Researcher: The target is bacterial dihydrofolate reductase: MRKIIITTFMTMDGVLQAPGGPTEDPTHGFKWGGWSAPYGDEVIMETLGKIMAEPFDLLLGRFTYDIFSAYWPYVKDNPIAEKFSNIEKFVVSGKPIELTWAKSTLITGDVVAGLKELKKQDGPNLLVHGSSKLVQTLLANGLADQLHIWTYPITLGKGKRLFGEGTQPAAWKLTEIKHSTTGVILASYEPSGEVKIGDLTNPEQEPSAAEIARRERIAKEV

The starting minibinder is: EMTKEETKEADKKKLKILNENLKKAGLTRERRYRFVRSMGAFLAAYDGLTPEEMQEVIDEVFEEE

This is the structural model for those sequences.
């Protein structure tokens, strides 16, 4: 059994597009690629070090795979490159893709079924890096076992969102929270079932005439 | 579209900020260098710089600190 672990960067207004660099994802005219870069500090460094020290295989979308496979095999004297060369890379693509990087496996066709099957197999947990479309697929299908959301102290107003319209309702349990010295909130979550609804009013009291009128007025504002 | 030199200058600015934050935190030059090399590798992967081109940027960051 393998868990899928998502670490994602987002702005205060929920934008996850291209946190790492200007060429990462310029689609839809996005102009702020690389917005996460100025916020690195010792808290972030130590947190990334702990993540990298854990055993994992990579779960990547096609675009991230293309970027990584053209770069990491050619890096010398680098512990990240060494780790990546020795782990499995699972690549999600709806289209044929050439897999030139060692220890790569394609997940195509019915991607959701393939991901569910992969989670049943023995092996280290699957770390998702980048790949905004893959993150959306995982969240939409309830396949994320851990969600690490790093919220950066900016708003962009435009861009692909982590939680956009059509996001499935779900409850999440907070398992860890801290902040960087640069204002990044690092929060970790696990799935916690369905959204539960309560009532903070006094339901045993009859509504006033004013409250009845308010309800009728609001009902017409659709 | 950015030129190669514009990309290197932009990455240099980002890595200078990172290095200064780590310096303020009291990290040794060796520890800062290792982390800056790691983050620089991710930047280069996304920006289309070769490992050698990114190492030049990192060398400049530490020469100019």
């Amino acid at each position: 059994m393998r868990k899928i672990i998502i670490t994602t960067f987002m702005t205060m207004d929920g934008v996850l597009q291209a946190p790492g660099g200007p060429t990462e994802d310029p689609t839809h005219g996005f102009k702020w690629g690389g917005w996460s870069a100025p916020y690195g500090d010792e808290v972030i460094m130590e947190t990334l070090g702990k993540i990298m020290a854990e055993p994992f295989d990579l779960l990547l979308g096609r675009f991230t795979y293309d970027i990584f496979s053209a770069y990491w095999p050619y890096v010398k004297d680098n512990p990240i490159a060494e780790k990546f060369s020795n782990i499995e890379k699972f690549v999600v693509s709806g289209k044929p893709i050439e897999l030139t990087w060692a220890k790569s496996t394609l997940i195509t066709g019915d991607v959701v079924a393939g991901l569910k099957e992969l989670k049943k197999q023995d092996g280290p947990n699957l770390l998702v890096h980048g790949s905004s479309k893959l993150v959306q697929t995982l969240l939409a299908n309830g396949l994320a076992d851990q969600l690490h959301i790093w919220t950066y102290p900016i708003t962009l107003g435009k861009g692909k969102r982590l939680f956009g319209e059509g996001t499935q309702p779900a409850a999440w349990k907070l398992t860890e929270i801290k902040h960087s010295t640069t204002g990044v909130i690092l929060a970790s979550y696990e799935p916690s079932g369905e959204v539960k609804i309560g009532d903070l009013t006094n339901p045993e009291q009859e509504p006033s005439a004013a409250e009845i009128a308010r309800r009728e007025r609001i009902a017409k504002e659709v | 579209e950015m030129t190669k030199e514009e990309t290197k200058e932009a990455d240099k600015k980002k890595l200078k900020i990172l290095n200064e934050n780590l310096k303020k935190a009291g990290l040794t030059r060796e520890r800062r260098y290792r982390f800056v090399r790691s983050m620089g590798a991710f930047l280069a992967a996304y920006d289309g710089l070769t490992p050698e081109e990114m190492q030049e940027v990192i060398d400049e960051v530490f020469e100019e600190e």

Modeller: All structures and effects here come from computational prediction, with no binding measured.

Researcher: The first step is Y to M at position 46, in the binder's second helix. Y46 contacts target E24, I67 and F68, and its backbone hydrogen-bonds to T23. How would the variant fare?

Modeller: Likely far worse than the starting design, which stays our reference, the best so far. No reliable bound arrangement emerges. Flexible methionine probably cannot replace the ring's broad, rigid surface.

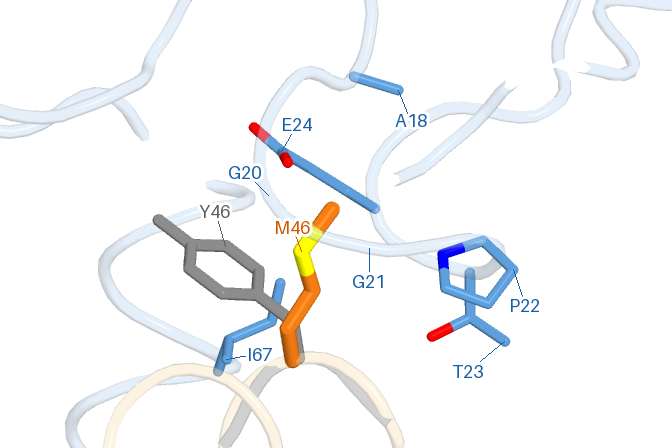
Y to M at position 46, overlaid on the earlier pose, with the old side chain gray, the new one orange and target residues, including E24 and I67, blue. In every panel, a dashed line is a polar contact in that particular model; the discussion ignores those that don't recur across predictions.

Researcher: Take K to Y at position 14, in the first helix, where lysine touches target A37. Is affinity gained or lost?

Modeller: It is predicted to gain, so this becomes the reference. Y14 also touches A37; a ring may cover that small nonpolar group better than a mobile, charged chain.

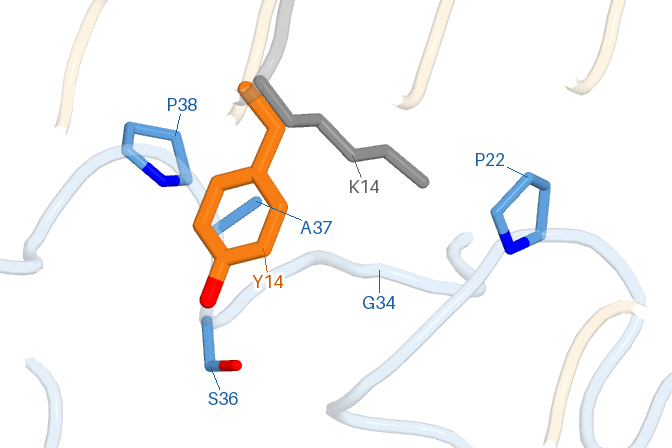
K to Y at position 14, near target A37 and P38.

Researcher: In the second helix, try F to D at position 35 and S to Y at position 38. F35 meets target M45 and L48, and S38 meets I80. Is binding unchanged?

Modeller: No, predicted binding rises sharply, and both edits are kept. D35 retains only M45, while Y38 spans target M45, L48, P79 and I80. Binder L18 and M39 also reach M45, as L22 and L27 leave it. Tyrosine plausibly covers this hydrophobic patch well, though neither edit is isolated.

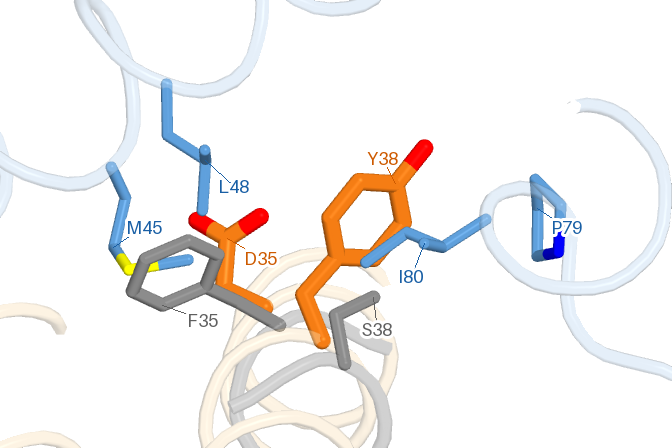
F to D at position 35 and S to Y at position 38, with target M45, L48 and I80.

Researcher: Binder F42, in the same helix, rests against target W72 and I80. Is binding impaired by F to R at position 42?

Modeller: Yes, severely in the prediction, so the reference stands. The variant finds no convincing placement, probably because burying a charge among nonpolar side chains is costly.

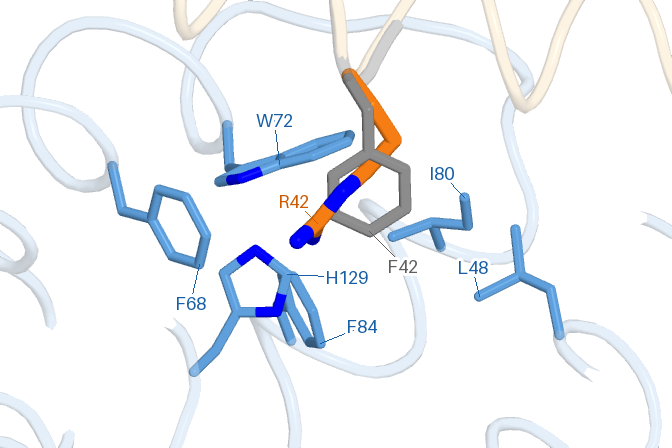
F to R at position 42, overlaid on the earlier pose, near target W72 and I80.

Researcher: Consider T to I at position 7, R to K at position 34 and A to S at position 41. Only A41 has steady contacts, touching target W72 and hydrogen-bonding to Y71 through its backbone. How would these fare?

Modeller: Likely better than the reference, and all three carry forward. S41 keeps W72 and trades the Y71 bond for one to target N78, while I7 and K34 make no lasting contact. The new hydroxyl may help, but cannot be credited separately.

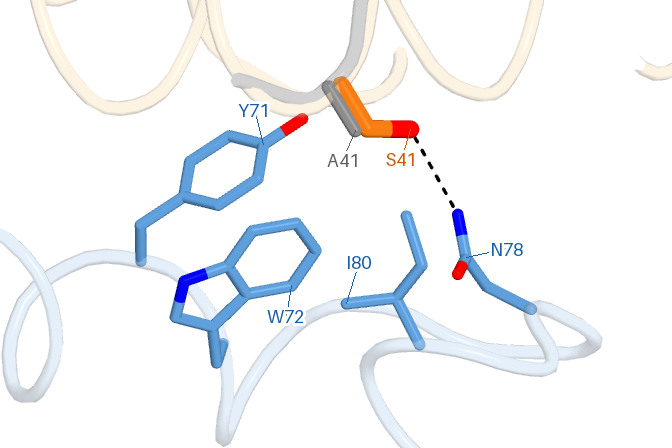
A to S at position 41, beside target Y71, W72 and N78.

Researcher: Binder F42 now sits among target F68, W72, I80, F84 and H129. Does F to W at position 42 gain or lose affinity?

Modeller: Neither; computed affinity is about the same, so phenylalanine stays. W42 keeps those neighbours and adds target M52. The pocket seems to accept a larger aromatic without rewarding it.

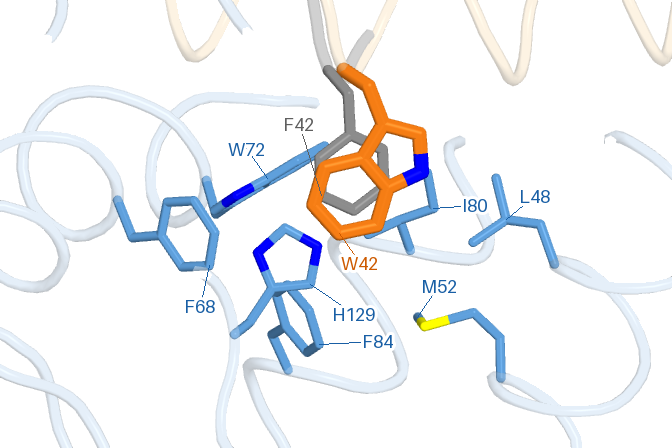
W replacing F at position 42, among target M52, F68, W72 and F84.

Researcher: Binder Y46 now contacts target G20, E24, I67, F68 and H129, with hydrogen bonds to T23 and H129. Does Y to L at position 46 leave binding unchanged?

Modeller: No, modelled binding goes down, and the edit is dropped. L46 only grazes target E24 and I67. Being hydrophobic is apparently insufficient without tyrosine's reach and hydroxyl.

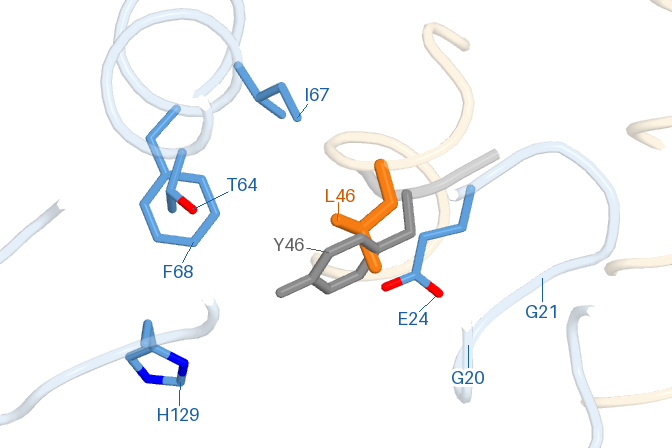
Y to L at position 46, near target E24, I67 and H129.

Researcher: Combine L to Y at position 22, Y to M at position 38 and A to Q at position 45. L22 touches target E42; Y38 covers M45, L48, M52 and I80; A45 meets Y71 and W72. Is binding impaired?

Modeller: Yes, heavily by prediction, so none is kept. Y22 adds target D41 and M45, and Q45 adds I67, F68 and a hydrogen bond to W72. But M38 loses L48 and M52, binder F42 loses F84, and Y46 loses F68. The additions may come at the expense of deeper hydrophobic packing.

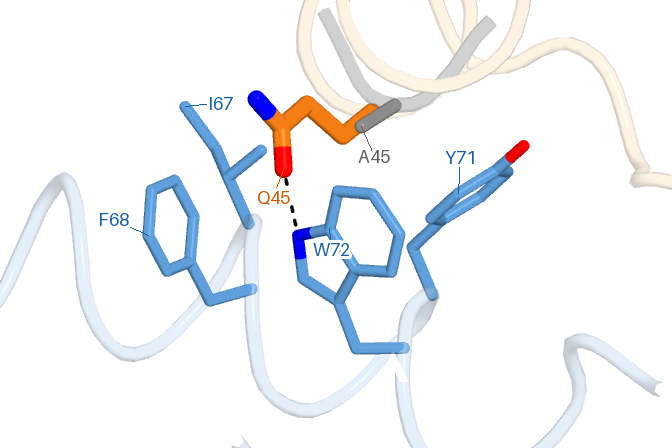
A to Q at position 45, beside target F68, Y71 and W72.

Researcher: Binder D47, in the second helix, just brushes target P22 and T23. How would D to Y at position 47 fare?

Modeller: Likely on par with the reference, which stays. Y47 lies against target G21 and P22, while binder Y46 loses its backbone bond to T23. These changes may cancel, or both matter little.

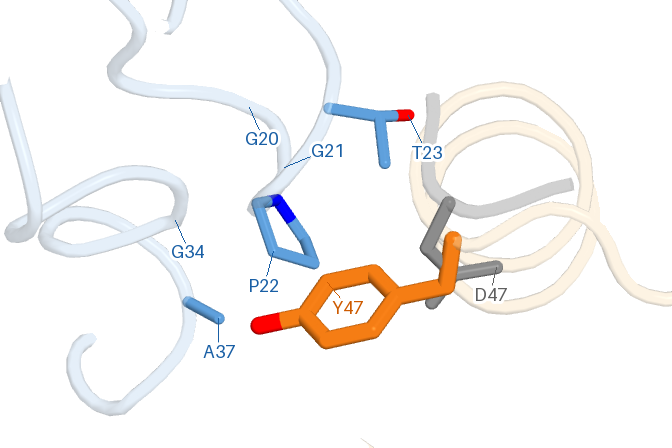
D to Y at position 47, near target G21, P22 and T23.

Researcher: Take N to S at position 21, A to N at position 25 and D to M at position 35. N21 hydrogen-bonds to the target's G40 backbone and touches D41; A25 meets E42, and D35 meets M45. Is affinity gained or lost?

Modeller: Lost, according to the prediction, so we discard them. S21 bonds to the target backbone at P38 and G40, N25 bonds to T181, and M35 adds L48. However, the binder shifts, with Y14 leaving target P38 and L18 leaving G40 and D41. Unseating the first helix may outweigh the new bonds.

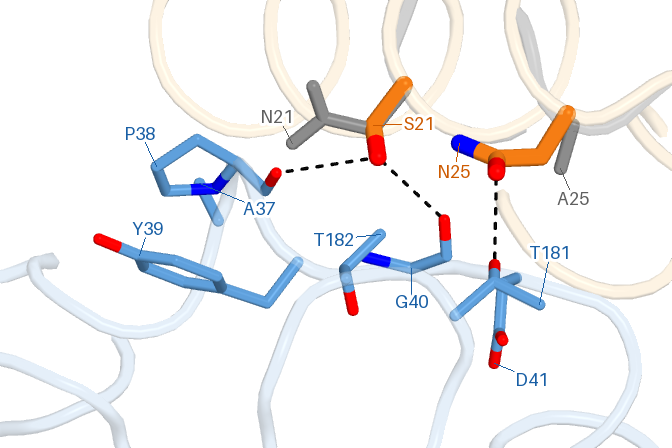
N to S at position 21 and A to N at position 25, near target P38, G40 and T181, with the old binder overlaid on the new pose.

Researcher: Binder L18, in the first helix, lies against target G40, D41 and M45. Does L to Q at position 18 leave binding unchanged?

Modeller: No, computed binding falls steeply, and leucine stays. Q18 keeps only G40. A polar amide is presumably a poor partner for the target's greasy M45.

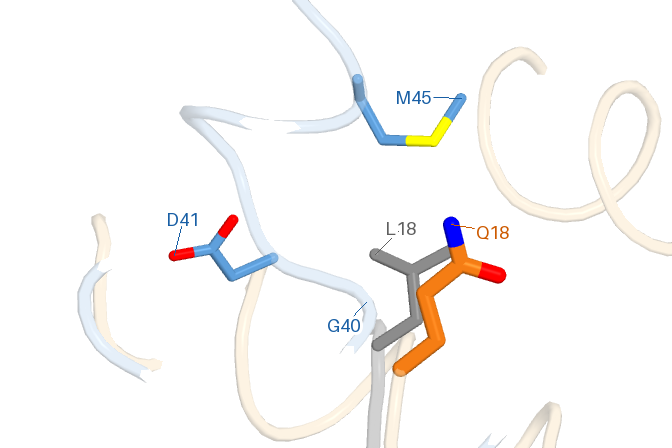
L to Q at position 18, with target G40, D41 and M45.

Researcher: Try D to F at position 11, A to S at position 44 and Y to M at position 46. D11 has no steady partner, A44 touches target Y71, and Y46 reaches from G20 to F68 and H129. Is binding impaired?

Modeller: Yes, it is predicted to weaken, so the reference holds. F11 skims target G20 and P22, and S44 hydrogen-bonds to Y71, but M46 loses F68, H129 and the T23 bond. Given the earlier methionine result, position 46 is the likeliest cause.

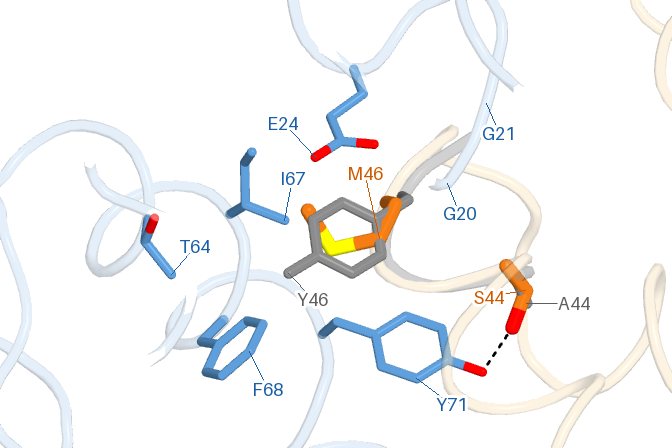
A to S at position 44 and Y to M at position 46, near target E24, I67 and Y71.

Researcher: Consider reverting Y to K at position 14, Y to S at position 38 and S to A at position 41. Y14 touches target A37 and P38, Y38 covers the patch around L48, and S41 bonds to N78. How would that fare?

Modeller: Likely worse, so the reference is retained. K14 loses target P38, S38 only skirts M45 and I80, and A41 touches Y71 and W72 without the N78 bond. The reference residues appear useful collectively, though their shares are unresolved.

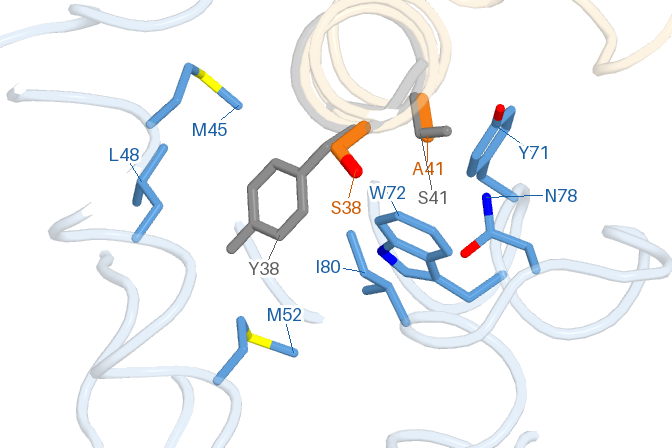
Y to S at position 38 and S to A at position 41, with target L48, N78 and I80.

Researcher: Pair A to D at position 45 with Y to I at position 46. A45 adjoins target Y71 and W72, while Y46's partners include I67, F68 and H129. Is affinity gained or lost?

Modeller: Predicted affinity is lost, and neither is adopted. D45 adds target I67 and a hydrogen bond to W72, but I46 loses I67, F68 and H129. Both the missing ring and a charge beside aromatics could contribute.

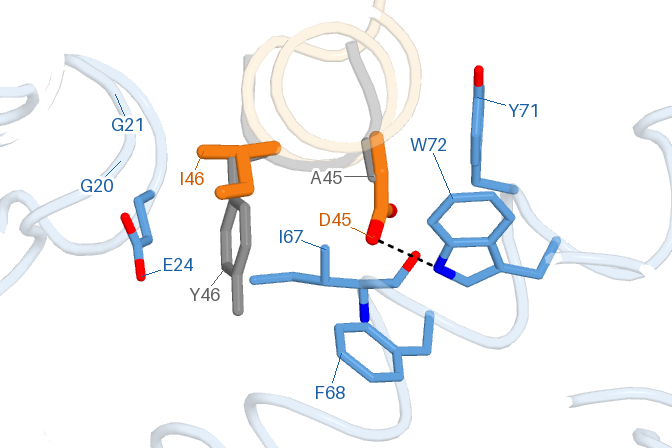
A to D at position 45 and Y to I at position 46, near target I67, F68 and W72.

Researcher: Take F to L at position 42, A to L at position 44 and T to S at position 50. F42 fills the target's aromatic pocket, A44 meets Y71, and T50, in a binder loop, grazes Y71. Is binding unchanged?

Modeller: No, modelled binding drops greatly, so these are discarded. L42 retains only target I80, L44 still meets Y71, and S50 has no steady contact. Binder Y46 also loses F68. An underfilled pocket is a plausible cause.

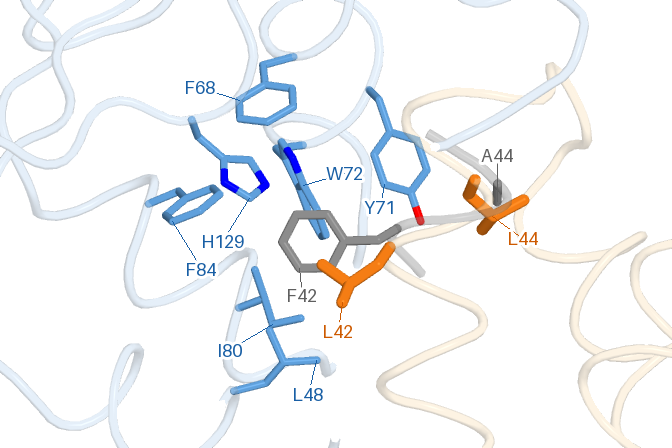
F to L at position 42 and A to L at position 44, with target Y71, W72 and I80.

Researcher: Try D to E at position 35, F to I at position 42 and Y to G at position 46. D35 touches target M45, while both rings contact F68 and H129. Is binding impaired?

Modeller: Yes, by prediction, and the reference remains. E35 keeps M45, I42 reaches only I80, and G46 makes only backbone hydrogen bonds, to T23 and E24. Removing both rings probably leaves that surface poorly covered.

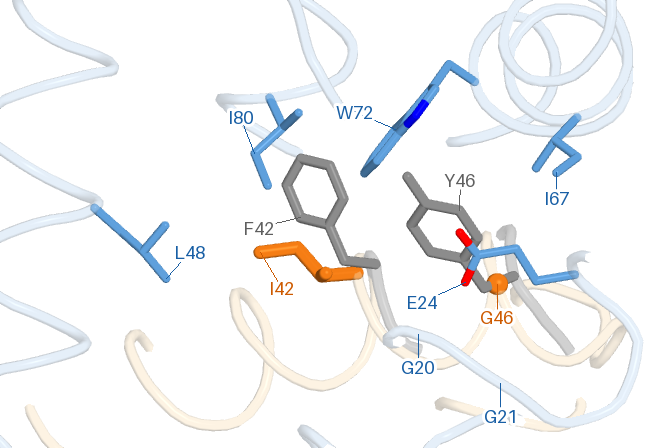
F to I at position 42 and Y to G at position 46, near target E24, W72 and I80.

Researcher: Binder R37, in the second helix, hydrogen-bonds to the backbone of target D77. How would R to Q at position 37 fare?

Modeller: Likely on par, so arginine stays. Q37 has no lasting contact, suggesting the bond adds little, perhaps because water competes for it.

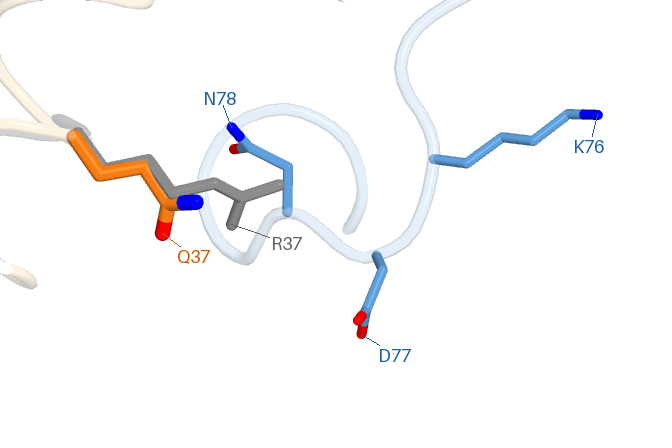
R to Q at position 37, near target D77.

Researcher: Does D to S at position 47, where aspartate lightly touches target P22 and T23, gain or lose affinity?

Modeller: Neither; predicted affinity is conserved, and the reference stays. S47 makes no steady contact. With tyrosine also neutral, this position seems permissive.

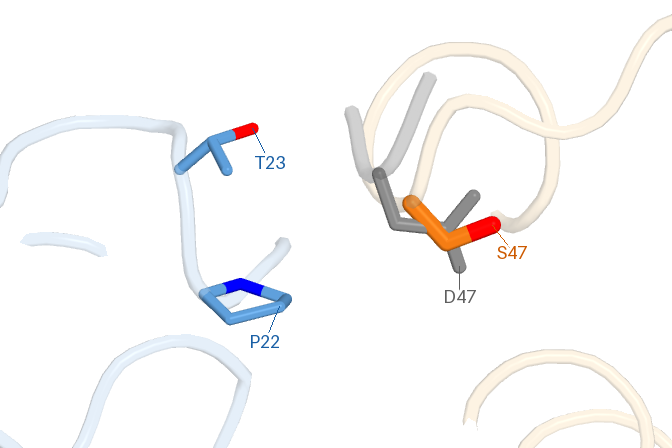
D to S at position 47, beside target P22 and T23.

Researcher: Which design is best overall, and what does this target want?

Modeller: The best carries I7, Y14, K34, D35, Y38 and S41, and is predicted to bind far better than the start: EMTKEEIKEADKKYLKILNENLKKAGLTRERRYKDVRYMGSFLAAYDGLTPEEMQEVIDEVFEEE

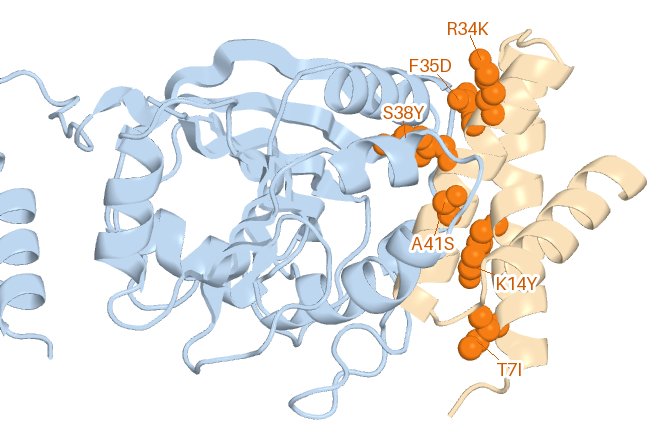
The final complex, with the target pale blue, the binder pale orange and side chains that differ from the start as orange spheres.

Modeller: The predictions favor aromatics along the binder's second helix: phenylalanine or tryptophan at 42 for the pocket around target W72 and F84, and tyrosine at 46 for F68 and H129. Tyrosine at 38, over target M45 and L48, and serine at 41, bonding to N78, also feature, though each arrived with other edits. On the first helix, they favor tyrosine at 14 against target A37 and leucine at 18 against M45.

Binder positions 37 and 47 appear tolerant. The predictions argue against charge at 42, a polar residue at 18, and losing the ring at 42 or 46, even when hydrogen bonds are gained elsewhere.